# Substitutions in a nanobody against a RelE/StbE family toxin

The target is a RelE/StbE family addiction module toxin from Rickettsiales.

Target sequence: MVWKIEFTKSADKEFSKLTKDVKKAIYQYLIKNVSISPRNHGLQLKSVGIIKLWRYRVRDYRLICQIKDHEVTVLVIKIGKRDAVYKNLD

Starting nanobody, numbered sequentially along the chain: QVQLVESGGGVVQPGRSLRLSCAASGFLSPMDVMGWYRQAPGKQRELVASILLADDSTNYADSVKGRFTISRDNSKNTMYLQMNSLKPEDTAVYYCAKGHVQDTSEEDYYWGQGTQVTVSS

Backbone model:
Amino acid sequence: MVWKIEFTKSADKEFSKLTKDVKKAIYQYLIKNVSISPRNHGLQLKSVGIIKLWRYRVRDYRLICQIKDHEVTVLVIKIGKRDAVYKNLD
Amino acid sequence: QVQLVESGGGVVQPGRSLRLSCAASGFLSPMDVMGWYRQAPGKQRELVASILLADDSTNYADSVKGRFTISRDNSKNTMYLQMNSLKPEDTAVYYCAKGHVQDTSEEDYYWGQGTQVTVSS
Repeated sequence: MVWKIEFTKSADKEFSKLTKDVKKAIYQYLIKNVSISPRNHGLQLKSVGIIKLWRYRVRDYRLICQIKDHEVTVLVIKIGKRDAVYKNLD
Repeated sequence: QVQLVESGGGVVQPGRSLRLSCAASGFLSPMDVMGWYRQAPGKQRELVASILLADDSTNYADSVKGRFTISRDNSKNTMYLQMNSLKPEDTAVYYCAKGHVQDTSEEDYYWGQGTQVTVSS
């Protein structure tokens, strides 16, 4: 089973500001790891309310994603460096 | 929904150049691949060039390598095909297309209506 990778408009905007090397690294990680087995990589964040989020690490960057089981989709919500990615996550 | 509109086609002499444009409306994602396809009369549609929106990496058909260049302007949601050293065998209807990189069939892509390129002496 292959999970479809989607981006929010906000995450796309954050992605567009990255260097080409970092974009390639994130793209490869999403395709090769997250799309294949999203829960066997990264770390589930503590739940806030009903939505459960997952964090992945690619170089100095972190990806915050929602795994949507019903849609077999992983939605990339936020991209940022280490601590910065958690600002305004709530 | 995404809509794609091609422009820039025409009739040119061999050896000349043309620049095709594809304006995309709607949301474009890093997971999207955009490309140019062409179909000559009596032939199957073939990929000419593609660009991955994630990192702007490109791919070209062997028949156009060194002559054609695909590029995009992210600020305008526009993709281009610069066609240099045109040959009569480049005569075809050129289509702009957009799909998700994980799509397994080109039938799932969004397609423009095409623009005619005719190379004749």

None of these binders has been made or assayed; their structures and binding effects are all predictions.

## 1. Variant L28H/A54I

With L28H/A54I, computed binding goes down relative to the starting design. Binder L28 in CDR1 only grazes target D12, whereas A54 in CDR2 rests against target F15 and Y27. A branched isoleucine may fit poorly beside those rings, but the variant cannot be placed reliably, and either substitution could be responsible.

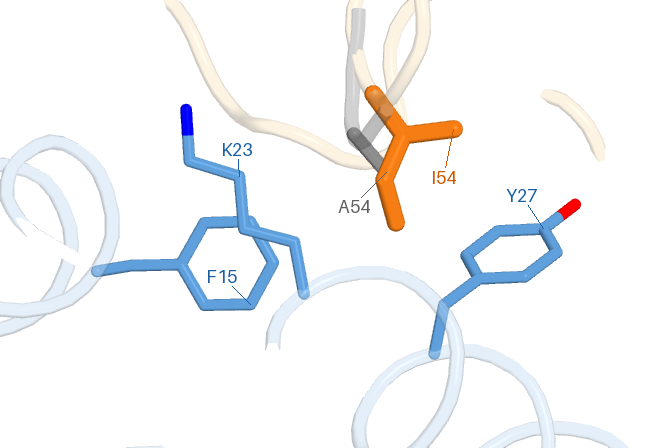
A54I beside target F15, K23 and Y27, with the old side chain in gray, the new one in orange and target residues in blue. Dashes in these pictures mark polar contacts in a single prediction; only those that persist from model to model count as bonds in the text.

## 2. Variant A54G/Q102F

A54G/Q102F is predicted to bind far more weakly. Glycine removes the methyl group facing target F15 and Y27. In CDR3, Q102 hydrogen-bonds to the backbone of target W3 and I5 and lies against K4 and I31. A phenylalanine side chain cannot form such bonds, a plausible cost, although the new binding mode is uncertain.

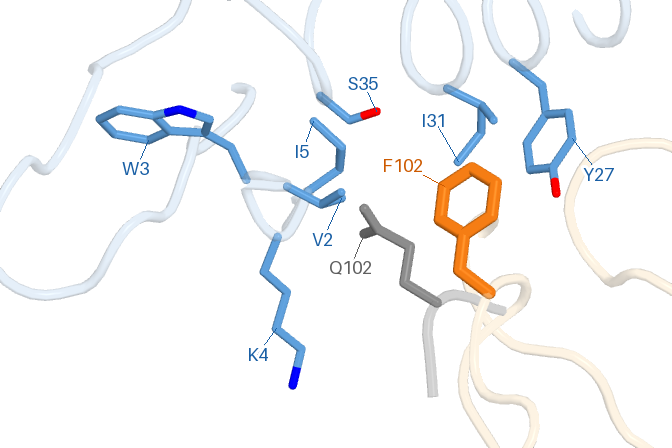
Q102F, overlaid on the earlier pose, near target W3, K4, I5 and I31.

## 3. Variant L28I/P30L

The CDR1 pair L28I/P30L is expected to hurt. Binder L28 is peripheral, but P30 nestles against target F7, D12 and F15, where leucine may be too large. No dependable model of the complex confirms this reading.

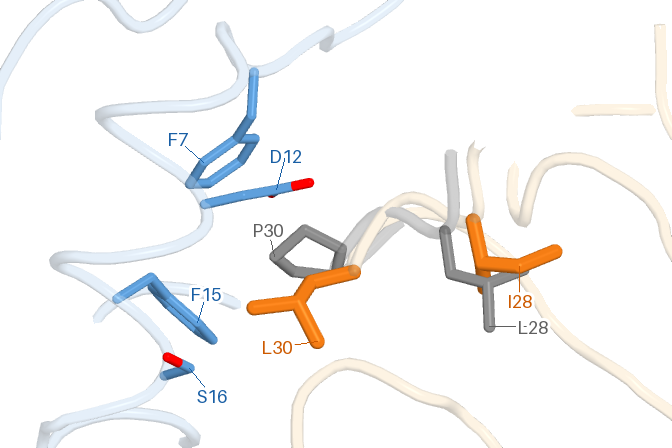
P30L and L28I with target F7, D12, F15 and S16.

## 4. Variant L52V/A54F

L52V/A54F leaves computed binding about the same. Shortening binder L52 loses its contact with target Y27, while F54 keeps the contacts with target F15 and Y27 and also reaches K24. The two CDR2 changes may offset each other, and position 54 evidently can hold a ring in this setting. The starting design remains the running best.

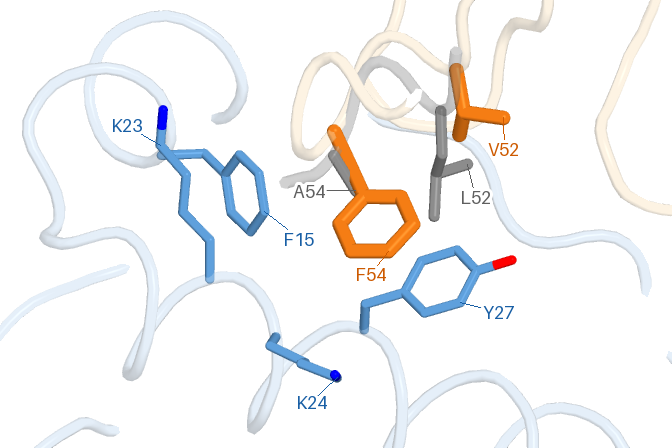
A54F and L52V with target F15, K23, K24 and Y27.

## 5. Variant M31F/Q102I

M31F/Q102I is expected to reduce affinity sharply. The flexible M31 of CDR1 occupies a hydrophobic patch formed by target I5, F7, Y27 and I31. Phenylalanine keeps that nonpolar character, whereas isoleucine removes the amide that suits binder Q102 to the target backbone. The latter seems the likelier cost, but the variant has no reliable placement and the effects are not separated.

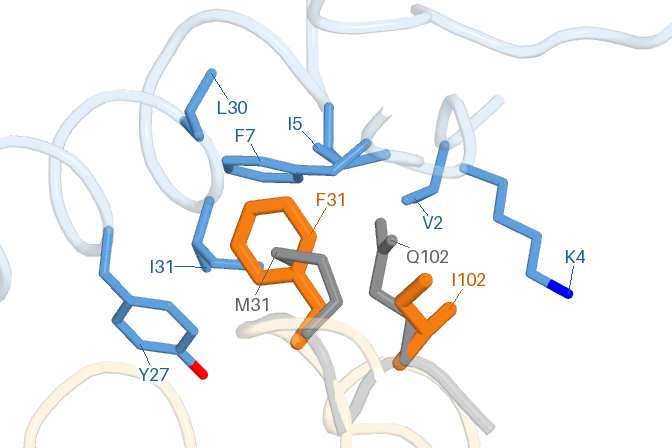
Q102I and M31F, overlaid on the earlier pose, near target K4, I5, F7, Y27 and I31.

## 6. Variant D55E/H100L

D55E/H100L is predicted to be very harmful. D55 in CDR2 only brushes target K20 and K24, and glutamate preserves its charge. H100 in CDR3 lies against target K4 and hydrogen-bonds to the I5 backbone. Losing its polar ring is the more obvious explanation, though the new contacts are unresolved.

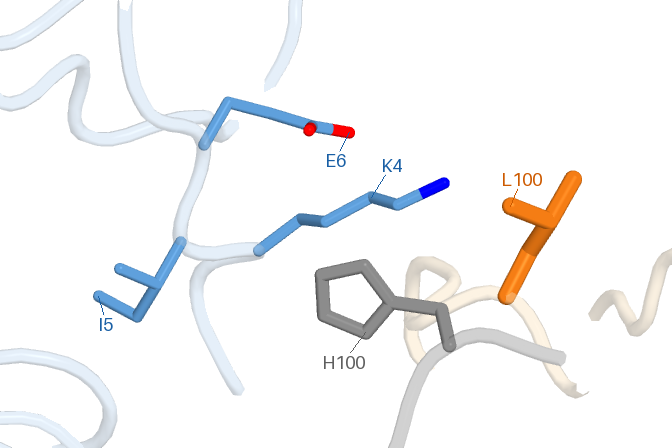
H100L, overlaid on the earlier pose, beside target K4, I5 and E6.

## 7. Variant F27Y/P30A

With F27Y/P30A, computed binding goes up, and the variant becomes the running best. Binder Y27 still lies against target K9 and D12 and adds a hydrogen bond to D12. A30 retains the contacts with target F7 and F15, and its backbone now bonds to D12, as does binder S29. Tyrosine brings a hydroxyl and alanine a backbone NH that proline lacks, so both may help surround the carboxylate with donors.

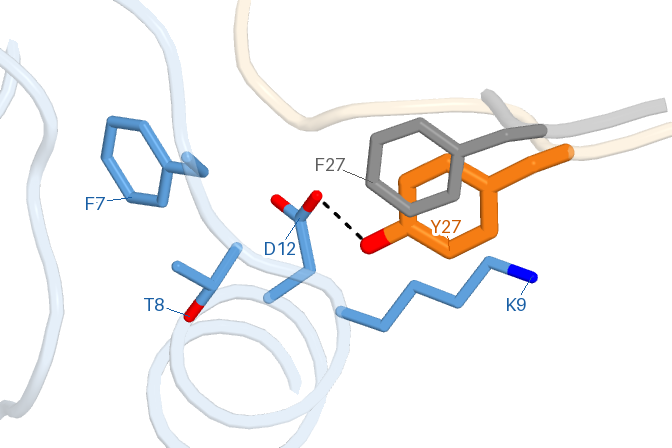
F27Y with target F7, T8, K9 and D12.

## 8. Variant Y27F/M31W

Y27F/M31W is predicted to be harmless but no improvement. W31 covers the hydrophobic patch and extends to target E6 and L30, F27 reaches target T8, and the A30 backbone gains a bond to target Y27. However, binder positions 27 and 29 lose their bonds to target D12, L52 leaves target Y27, and A54 leaves target F15. Gains and losses appear to cancel, and neither substitution is kept.

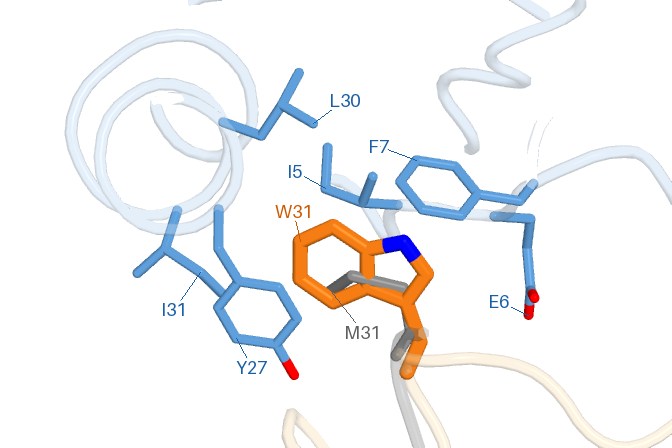
M31W among target I5, E6, F7, Y27, L30 and I31.

## 9. Variant S29Y/Q102E

For S29Y/Q102E, computed binding goes down steeply. Tyrosine may be too bulky to reproduce the bond from binder S29 to target D12. Glutamate matches the shape of Q102, but its charged side chain cannot donate hydrogen bonds to the backbone at target W3 and I5. Both explanations are inferences, since the bound arrangement is uncertain.

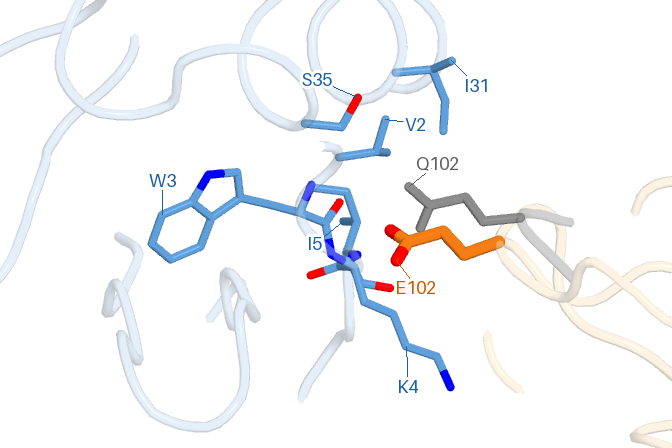
Q102E, overlaid on the earlier pose, near target W3, K4, I5 and I31.

## 10. Variant Y27R/A30D/Q102Y

Y27R/A30D/Q102Y is expected to hurt greatly, and it yields no trustworthy complex. Binder Y27 and A30 both bond to target D12 in the running best, and an aspartate at 30 would put negative charge near that carboxylate and the rings of target F7 and F15. The Q102 amide facing target W3 and I5 is also removed, so several causes are possible.

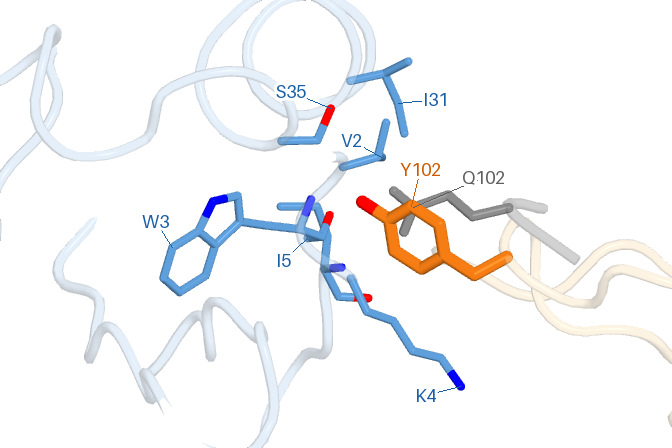
Q102Y, overlaid on the earlier pose, beside target W3, K4, I5 and I31.

## 11. Variant L52Y/V101Q

L52Y/V101Q is predicted to bind much more weakly. L52 in CDR2 and V101 in CDR3 both present aliphatic surfaces to target Y27. Larger, more polar replacements may crowd that ring, although the model is too uncertain to show where they go.

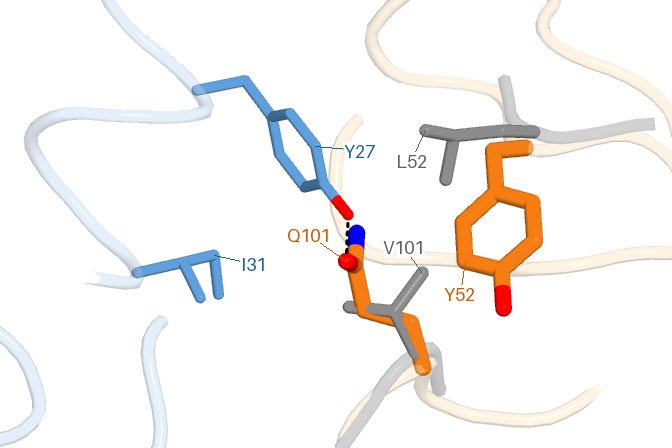
V101Q and L52Y with target Y27 and I31.

## 12. Variant L53N/V101T/T104V

L53N/V101T/T104V is expected to enhance affinity, and all three substitutions enter the running best. Threonine, similar in shape to valine, keeps position 101 against target Y27 and adds a hydrogen bond to it. Binder positions 53 and 104 make no lasting target contact before or after. Elsewhere, D55 settles against target K24 and M31 loses target I31. The new bond is an attractive explanation, but V101T is not tested alone.

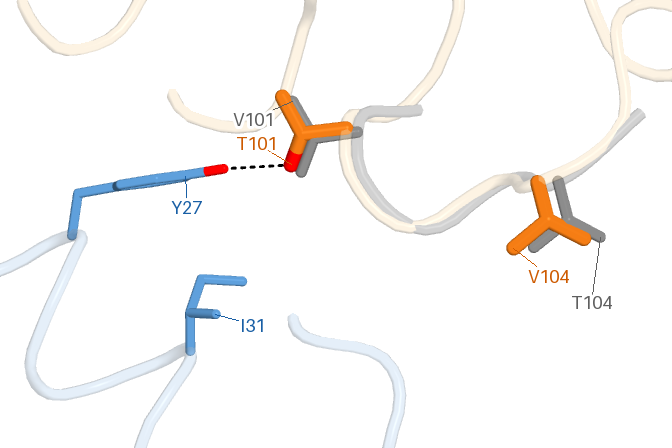
V101T and T104V with target Y27 and I31.

## 13. Variant G99R

G99R is predicted to bind more tightly and is carried forward. Neither glycine nor arginine at this CDR3 position touches the target consistently. Binder M31 regains target I31, while Q102 loses its contact with target K4. These shifts do not clearly explain the gain, which may arise indirectly through the shape of the loop.

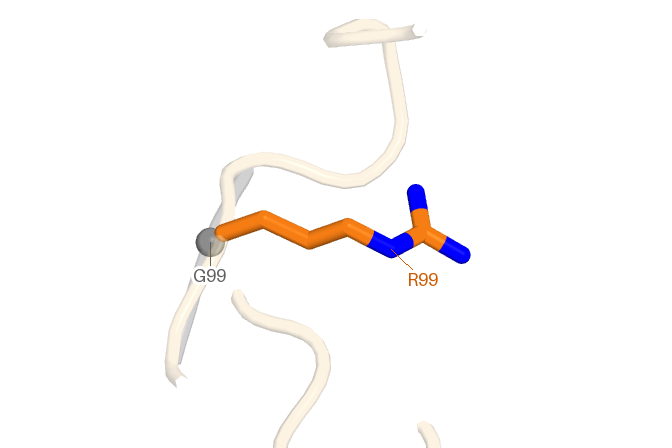
G99R, with no target residue near enough to be drawn.

## 14. Variant H100Q

H100Q is expected to reduce affinity greatly. Where histidine leans on target K4 and bonds to the I5 backbone, glutamine only skims both residues. This single substitution isolates the importance of binder H100. Polarity alone seems insufficient, and the flat imidazole may supply both the packing surface and the bonding geometry.

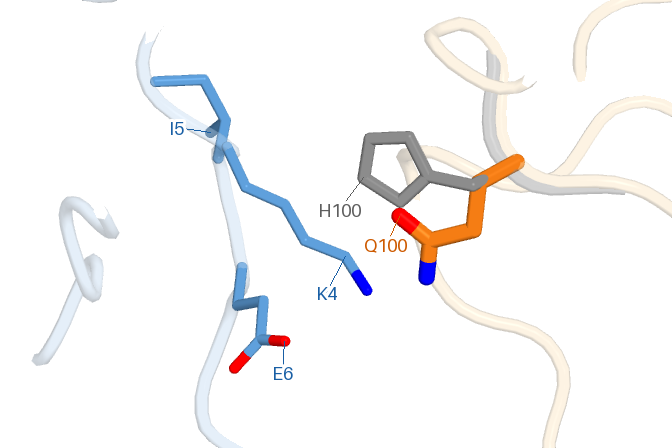
H100Q beside target K4, I5 and E6.

## 15. Variant Y27Q/S29R/Q102W

Y27Q/S29R/Q102W is predicted to be strongly harmful. It replaces binder Y27 and S29, which bond to target D12, and puts a bulky indole where Q102 bonds to the backbone of target W3 and I5. Both polar sites are probably disturbed, but no credible pose emerges to distinguish their contributions.

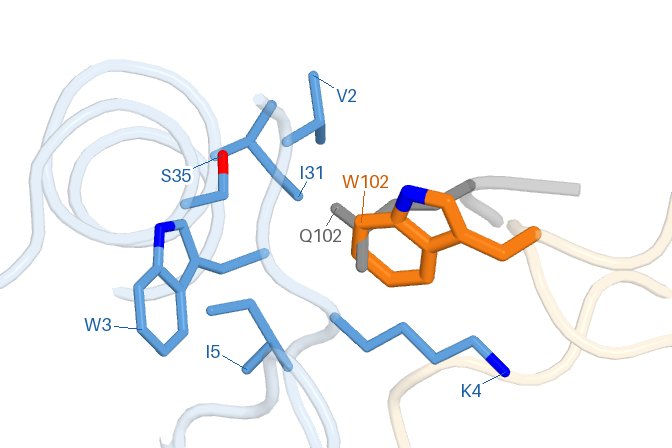
Q102W near target W3, K4, I5 and I31.

## 16. Variant Y27F/T101V

With Y27F/T101V, computed binding goes down, so the running best stands. Binder F27 still lies against target K9 and D12, and V101 against target Y27, but each loses its hydrogen bond. Because the packing persists, the result suggests that the hydroxyl groups matter, without showing how much each contributes.

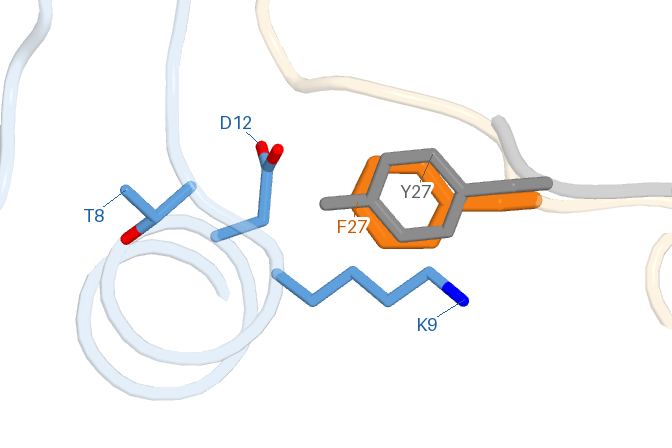
Binder Y27F with target T8, K9 and D12.

## The best design and what the predictions favor

The overall best is variant 13, which carries F27Y/P30A/L53N/G99R/V101T/T104V and is predicted to bind far more tightly than the starting design, with a confidently modelled interface.

Final sequence: QVQLVESGGGVVQPGRSLRLSCAASGYLSAMDVMGWYRQAPGKQRELVASILNADDSTNYADSVKGRFTISRDNSKNTMYLQMNSLKPEDTAVYYCAKRHTQDVSEEDYYWGQGTQVTVSS

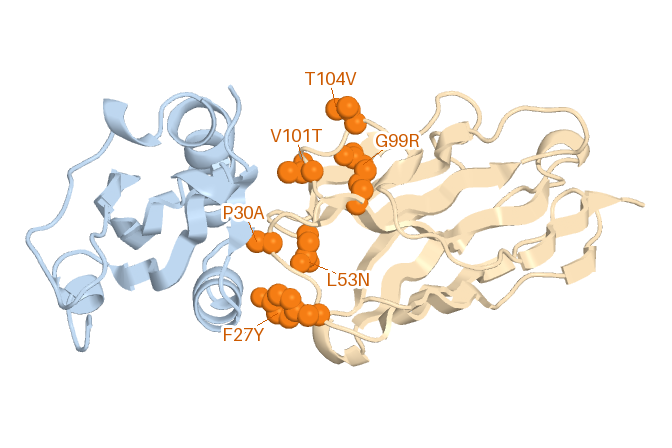
The final complex, with the target in pale blue, the binder in pale orange and side chains that differ from the start as orange spheres.

The predictions favor a binder that combines hydrogen bonds at two polar sites with hydrophobic packing. At target D12, they favor donors from CDR1: tyrosine at 27, serine at 29 and a small residue with a free backbone NH, such as alanine, at 30. Along the backbone of target W3 and I5, they favor histidine at 100 and glutamine at 102. The evidence for H100 is direct. Every variant replacing Q102 also has much weaker computed binding, but each carries other substitutions.

The hydrophobic surface of target I5, F7, F15, Y27 and I31 is met by binder M31, L52 and A54, with threonine at 101 adding a compact hydrogen-bonding partner for target Y27. Binder D55 rests against target K24. Arginine is favored over glycine at 99 despite making no steady contact, while the separate value of N53 and V104 is unknown.

The predictions argue against replacing H100 or Q102, stripping the hydroxyls from both 27 and 101, and, more tentatively, adding bulk or charge at 29 and 30 or enlarging 52 and 101 together. Larger rings at 31 and 54 can be accommodated, but bring no net predicted gain in the combinations tried.